Target, an HTH cro/C1-type domain-containing protein from the Sinorhizobium/Ensifer group: MTPEEKRDLADALKKWRGSAPASAAANVLGIPRRTLEGIEQGRGFSYPVLLRHALKTMEPPHGNAS

Starting antibody Fv: VH: EVQLVESGGGLVKPGGSLRLSCAASGFTDNYYMMSWVRQTPEKRLEWVATILGAGVFKYFPDSVQGRFTISRDNAKNSLYLQMNSLRAEDTAVYYCARFSFSGTKVWPASWGQGTTVTVSS VL: DIVMTQTPLSLSVTPGQPASISCKSSQSLLDDDGDILLNWYLQKPGQSPQLLIYLASNRESGVPDRFSGSGSGTDFTLKISRVEAEDVGVYYCLQNRRTPPTFGGGTKVEIK

Predicted starting complex, target first:
């Protein structure tokens, strides 16, 4: 991934997650919290197209109820 | 320990259908990234499909696009591969594989024993 | 797609002697973080593939230290410092830098 692609993926994931806790969001996606945090920090992901599809089709968790 | 058990293989005529299953157990985390990988009679390994989380997937190679569907039953912790319009070139041992994570990097780390699909007249 | 080329196609080794397997990629497997997205697998006779090395040089848990991986960019090597009977099988490299992931054609290792 180019630096721009990594930044765009980070922004998409942050927007999808919104105010939900990182741990709950990671659990919905089926990835480790550290992986989610790394993606949001602009470190990219091995399967970015797959992740973008997940963000379009899955709902983020509502973290304020826990 | 992670255990993956494939089933559903068999002999089928061209144009037929099969549904493969992969029963997964033994992991204590909620990570879910898995693939179907096939090994041809010539011993080449080929990626078939990958799934992330509850419902995201991608098919490889293009020759299976539109014919194969990957799905997951979260309650049963099972992965499926529905194979339609089967061709002789789909003859292979089909493995399910589970990915390991390190930071943002992922790779297949655990493999099942495989299930054999033979497509022949 | 990234083409992975393994050499040799087969290797016959006297027990206790070293072995070396080459894998070459058609594109760089080095990412911007400095990680090399290449894995090595062994398929023993009658078994499924098992992970030996991830990220080019890291041994998977339980893999003996006689196995080592190295390389850069497009050229990668798996070394077995002293081949044992249990090391017989087909070795595959896998790139995970670009979709679809692709395997090398395999290297068969035998004891002579």
């Amino acid at each position: 991934m180019t630096p721009e692609e990594k930044r765009d993926l980070a922004d998409a994931l942050k927007k999808w997650r919104g105010s939900a806790p990182a741990s709950a969001a990671a659990n919905v996606l089926g990835i480790p919290r550290r992986t989610l945090e790394g993606i949001e920090q602009g470190r990219g992901f091995s399967y970015p197209v797959l992740l973008r599809h997940a963000l379009k089709t899955m709902e983020p968790p509502h973290g304020n109820a826990s | 320990e992670v255990q993956l058990v494939e089933s559903g293989g068999g002999l089928v005529k061209p144009g037929g259908s099969l549904r493969l299953s992969c029963a997964a157990s033994g992991f204590t985390d909620n990570y879910y990234m898995m693939s179907w990988v096939r090994q041809t009679p010539e011993k080449r390994l080929e990626w078939v499909a990958t799934i992330l989380g509850a419902g995201v997937f991608k098919y490889f190679p293009d020759s299976v696009q539109g014919r194969f569907t990957i799905s997951r039953d979260n309650a049963k912790n099972s992965l499926y591969l529905q194979m339609n319009s089967l061709r002789a070139e789909d003859t292979a041992v089909y493995y399910c594989a589970r990915f390991s994570f390190s930071g943002t990097k992922v790779w297949p780390a655990s493999w099942g024993q495989g299930t054999t699909v033979t497509v022949s007249s | 797609d990234i083409v992975m080329t393994q050499t040799p196609l087969s290797l016959s080794v006297t027990p206790g002697q070293p072995a070396s397997i080459s894998c070459k990629s058609s594109q760089s497997l080095l990412d911007d973080d400095g990680d090399i997205l290449l894995n090595w697998y062994l398929q023993k006779p009658g078994q499924s593939p098992q992970l030996l090395i991830y990220l080019a040089s890291n041994r998977e848990s339980g893999v003996p230290d006689r196995f080592s991986g190295s390389g850069s960019g497009t050229d990668f090597t798996l070394k077995i410092s002293r081949v044992e009977a249990e090391d017989v099988g087909v070795y595959y490299c896998l790139q995970n830098r670009r979709t679809p992931p692709t395997f090398g054609g395999g290297t068969k290792v035998e004891i002579k």

The site spans several target helices and their connecting loops. The heavy chain covers the target's N27 to T35, the loop around S46, and the helix carrying L50. The light chain reaches K6, and both chains meet Y47. Residues are numbered sequentially along each chain.

All structures and binding effects here are computed; none are measured. Each trial is compared with the parent sequence, the best design up to that point.

## Trial 1: heavy-chain Y31

Q: What does heavy-chain Y31->E do in CDR-H1?

A: It is predicted to be harmless. Tyrosine lies against the target's I31 and P32, while glutamate keeps only P32. Heavy-chain F101 picks up the target's T35 and F45, which may compensate. The parent sequence keeps tyrosine.

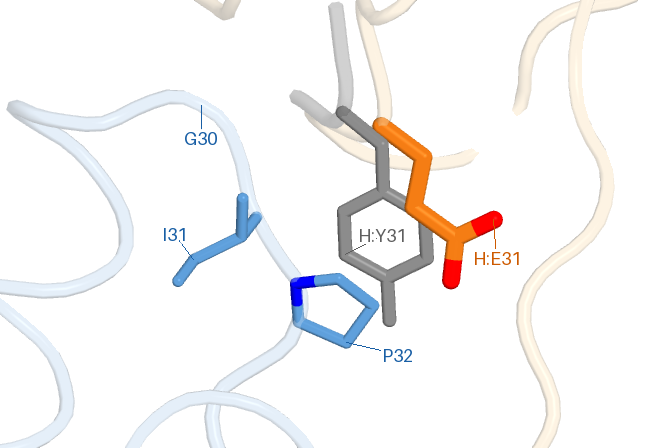
Heavy-chain Y31->E beside target G30, I31 and P32, with the old side chain gray, the new one orange and the target blue. In every panel, a dashed line is a polar contact in that particular model; the description keeps to bonds found in a majority of the models.

## Trial 2: heavy-chain T104

Q: How does heavy-chain T104->S fare in CDR-H3?

A: This substitution is predicted to destabilize the complex and is dropped. Threonine nestles against the target's G38, I39 and G44 and hydrogen bonds with G44 and S46. Serine cannot be placed reliably, so the explanation is tentative: threonine's extra methyl group may fill space and steady the loop.

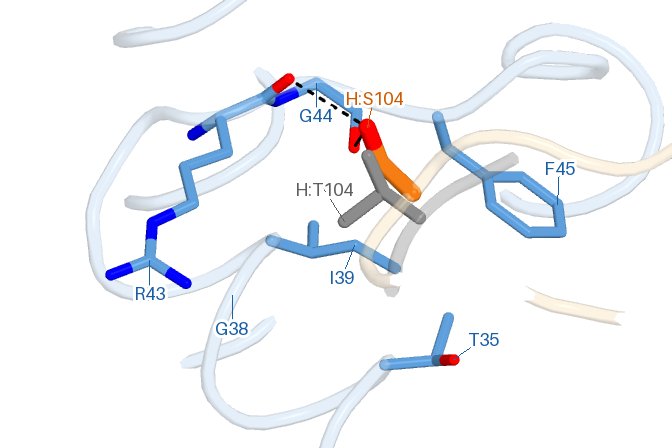
Heavy-chain T104->S with target G38, I39 and G44.

## Trial 3: light-chain T99

Q: What follows from light-chain T99->E in CDR-L3?

A: It is predicted to stabilize the complex greatly, and it enters the parent sequence. Threonine only grazes the target's Y47. Glutamate packs against Y47 and V49 and hydrogen bonds to the backbone of V49 and L50.

These residues sit in a helix's first turn, where backbone NH groups lack partners, so the carboxylate probably caps the helix. Light-chain D31 also gains a salt bridge to the target's K6.

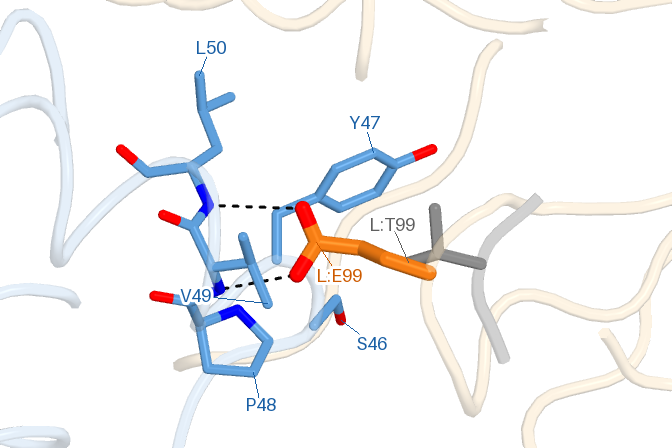
Light-chain T99->E with target Y47, V49 and L50.

## Trial 4: light-chain P101

Q: And light-chain P101->R, in the same loop?

A: The prediction is harmful, so proline stays. Both residues contact the target's Y47, and arginine adds a hydrogen bond to the S46 backbone. However, light-chain N96 loses its hydrogen bond to Y47, and light-chain D31 its bridge to K6. Proline's rigidity may help hold the neighborhood in place.

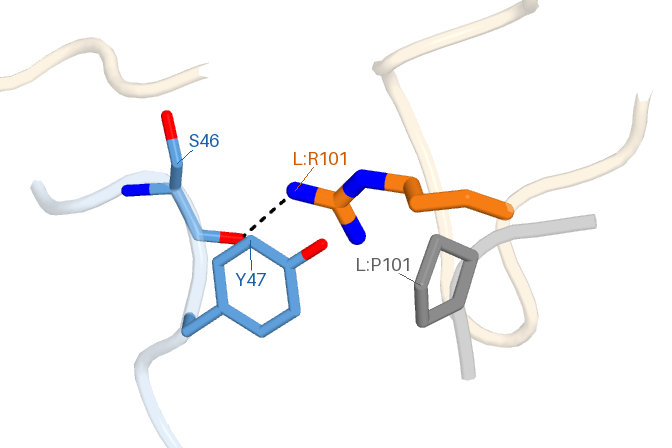
Light-chain P101->R with target S46 and Y47.

## Trial 5: heavy-chain L52

Q: What is the effect of heavy-chain L52->I in CDR-H2?

A: The swap is predicted to be neutral, and leucine is retained. Isoleucine keeps the contact with the target's L50 and adds I31. This nonpolar patch seems to accept either shape.

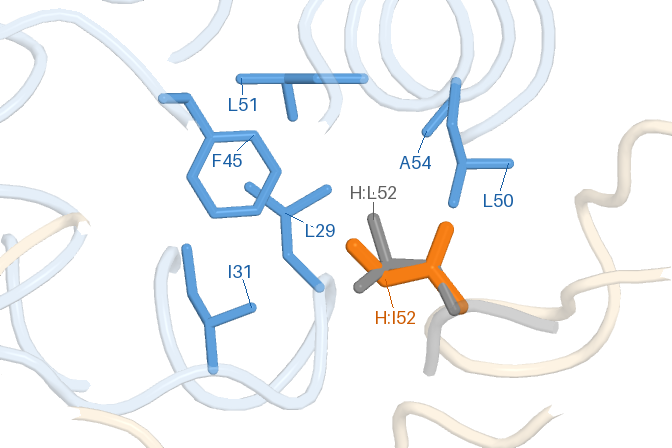
Heavy-chain L52->I with target I31, L50 and L51.

## Trial 6: heavy-chain K105

Q: What happens with heavy-chain K105->H in CDR-H3?

A: Predicted stability is about the same. Lysine and histidine both just brush the target's S46, so this side chain probably contributes little. Elsewhere, light-chain N96 lets go of the target's Y47 while light-chain E99 gains P48. The substitution is not kept.

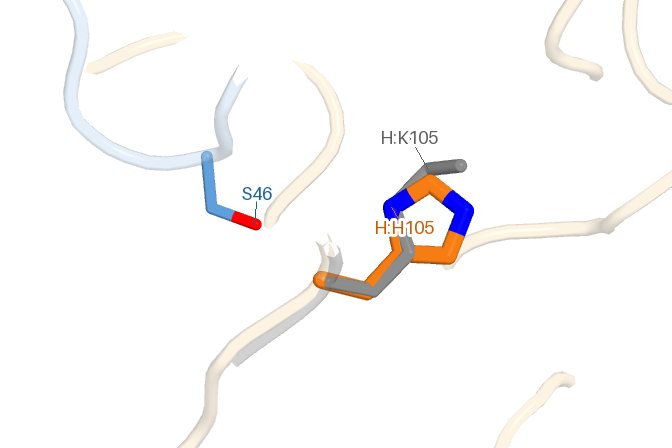
Heavy-chain K105->H near target S46.

## Trial 7: heavy-chain F101

Q: How does the complex respond to heavy-chain F101->M in CDR-H3?

A: It is predicted to be destabilized, so phenylalanine stays. The ring covers the target's I31, P32 and T35, whereas methionine reaches only P32. Heavy-chain G53 also loses its backbone hydrogen bond to the target's L29. A broad, rigid ring likely suits this surface better than a slim, flexible chain.

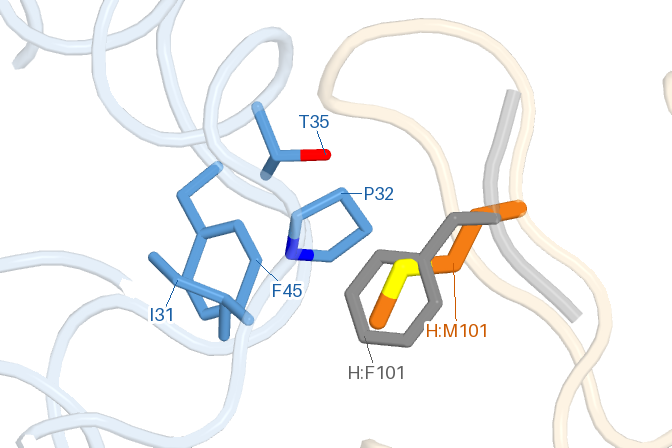
Heavy-chain F101->M with target I31, P32 and T35.

## Trial 8: light-chain E99

Q: What does light-chain E99->P do?

A: It is predicted to be very harmful and is discarded. Proline makes no lasting contact with the target, giving up glutamate's packing and its hydrogen bonds to V49 and L50. That fits the capping idea, since proline's side chain cannot accept a hydrogen bond.

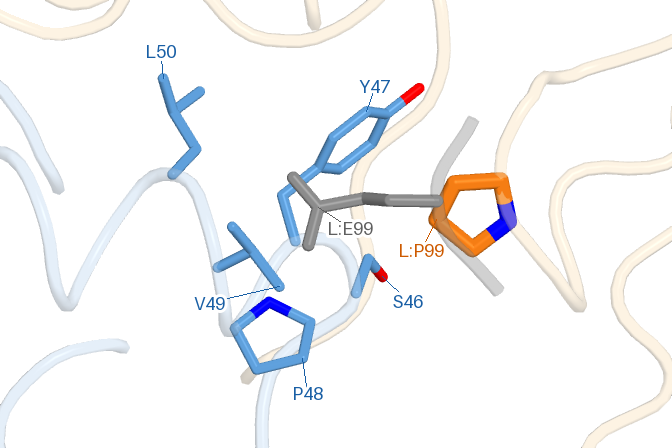
Light-chain E99->P with target Y47, V49 and L50.

## Trial 9: light-chain R97

Q: Where does light-chain R97->W, in CDR-L3, leave the design?

A: About where it was: the substitution is predicted to be harmless but is not adopted. Arginine skims the target's M1, and tryptophan skims M1 and S46. Neither engages closely, which may be why such different side chains perform alike.

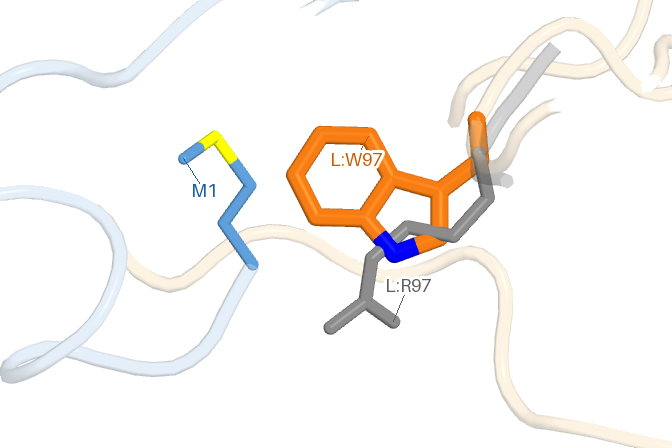
Light-chain R97->W near target M1.

## Trial 10: heavy-chain G103

Q: What comes of heavy-chain G103->R in CDR-H3?

A: A large destabilization is predicted, and glycine remains. Its backbone hydrogen bonds to the target's T35, while arginine finds no stable contact. Next door, heavy-chain T104 loses its hydrogen bond to the target's G44. The loop probably needs glycine's small size or backbone freedom to sit this close.

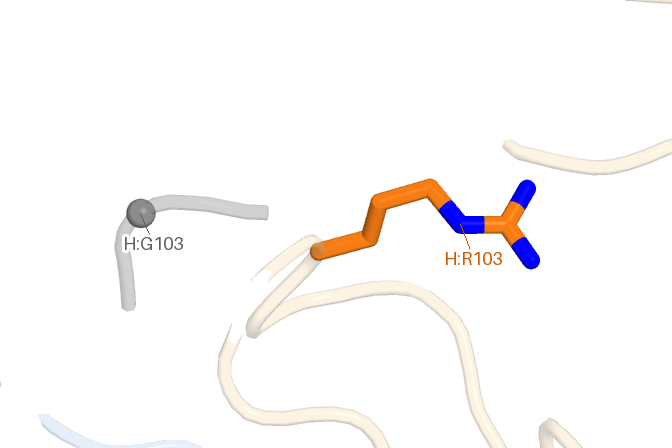
Heavy-chain G103->R, with the old binder laid onto the new pose.

## Trial 11: heavy-chain Y32

Q: How does heavy-chain Y32->L play out in CDR-H1?

A: It is predicted to make little difference, and tyrosine stays. In the parent sequence, the ring rests on the target's I31 and P32. Leucine instead sits against G30 and shares a backbone hydrogen bond with it, apparently an even trade.

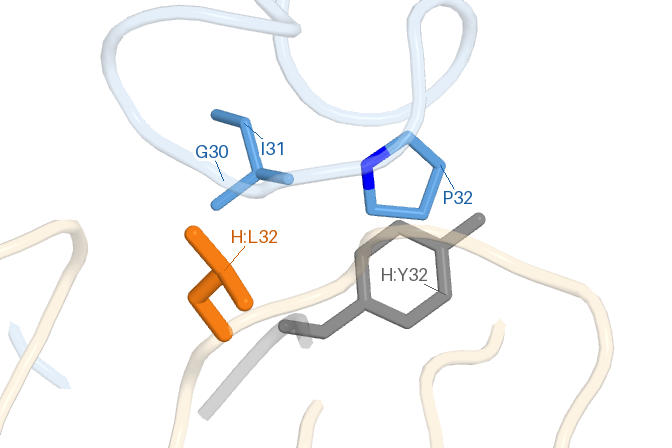
Heavy-chain Y32->L with target G30, I31 and P32.

## Trial 12: light-chain E99

Q: What about light-chain E99->V?

A: Valine is predicted to destabilize the complex severely, so glutamate is retained. Valine packs against the target's Y47 but loses the V49 contact and the backbone hydrogen bonds. With threonine and proline also far behind, the position appears to need glutamate's combination of reach and hydrogen-bond acceptors.

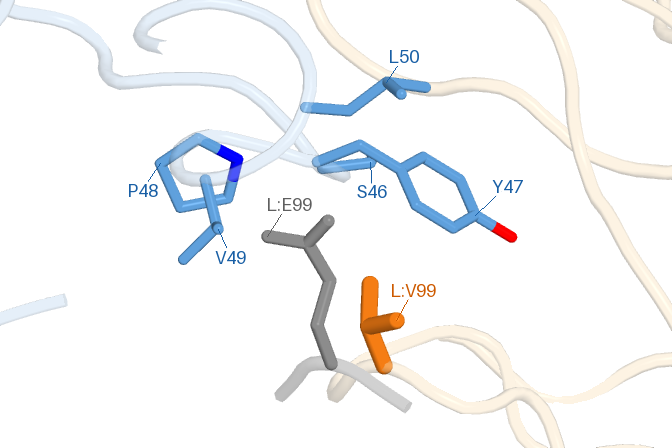
Light-chain E99->V with target Y47, V49 and L50.

## Trial 13: light-chain D32

Q: What does light-chain D32->N change in CDR-L1?

A: Very little, as it is predicted to be harmless. The salt bridge to the target's K6 becomes a hydrogen bond, suggesting that a neutral polar partner suffices, perhaps because light-chain D31 supplies charge nearby. The parent sequence is unchanged.

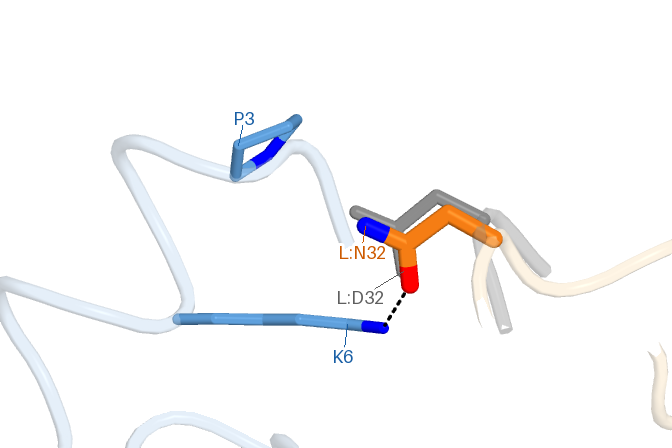
Light-chain D32->N with target P3 and K6.

## Trial 14: heavy-chain K58

Q: How does heavy-chain K58->S fare in CDR-H2?

A: It is predicted to be helpful and joins the parent sequence. Lysine leans on the target's V49, while serine hardly reaches L50, so the contacts do not explain the gain. One possibility is that a long, positive side chain is unwelcome beside the nonpolar start of this helix.

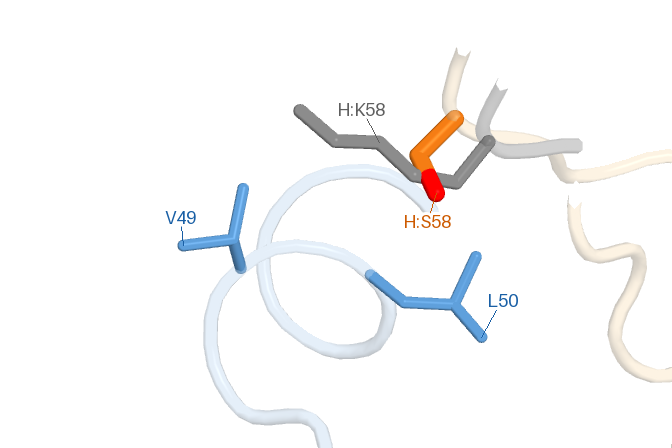
Heavy-chain K58->S with target V49 and L50.

## Trial 15: heavy-chain F57

Q: What results from heavy-chain F57->P in CDR-H2?

A: The predicted effect is neutral, and the substitution is not carried forward. Phenylalanine only grazes the target's L50 and H53, so there seems to be little packing to lose. With proline, the backbone hydrogen bonds to H53. Meanwhile, heavy-chain Y32 takes over from Y31 against the target's I31 and P32.

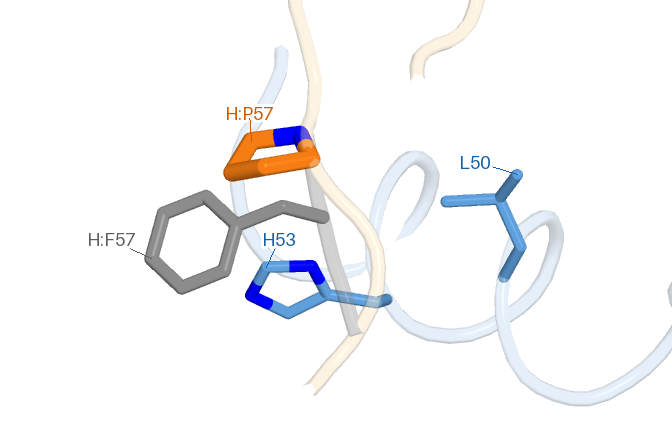
Heavy-chain F57->P with target L50 and H53.

## What this target wants

The best design carries light-chain T99->E and heavy-chain K58->S. It is predicted to form a far more stable complex than the starting design, with moderate confidence in the modelled interface.

Final sequence: VH: EVQLVESGGGLVKPGGSLRLSCAASGFTDNYYMMSWVRQTPEKRLEWVATILGAGVFSYFPDSVQGRFTISRDNAKNSLYLQMNSLRAEDTAVYYCARFSFSGTKVWPASWGQGTTVTVSS VL: DIVMTQTPLSLSVTPGQPASISCKSSQSLLDDDGDILLNWYLQKPGQSPQLLIYLASNRESGVPDRFSGSGSGTDFTLKISRVEAEDVGVYYCLQNRREPPTFGGGTKVEIK

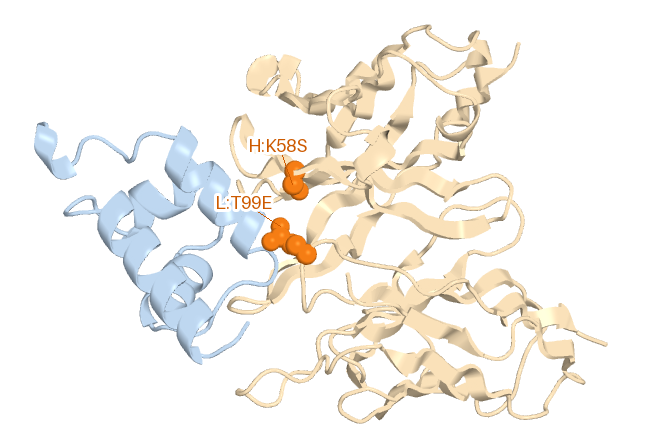
The final complex, with the target pale blue, the binder pale orange and the side chains that differ from the start as orange spheres.

Above all, the predictions favor glutamate at light-chain 99, where it can reach the backbone of the target's V49 and L50. Threonine, valine and proline are poor choices there. Beside the same helix, serine is preferred to lysine at heavy-chain 58, and either leucine or isoleucine serves at heavy-chain 52.

In CDR-H3, the predictions favor an aromatic ring at heavy-chain 101 over the target's I31 and P32, glycine at 103 against T35, and threonine at 104 beside G38, I39 and G44. They argue against methionine, arginine and serine at those respective positions. The target's Y47 is surrounded by both chains, and proline at light-chain 101 suits it better than arginine.

Heavy-chain 31, 32, 57 and 105 and light-chain 32 and 97 each tolerate the alternative tried, without predicted gain. Overall, the predictions favor a snug CDR-H3, close packing around the target's Y47, and a carboxylate at the start of the helix that follows it.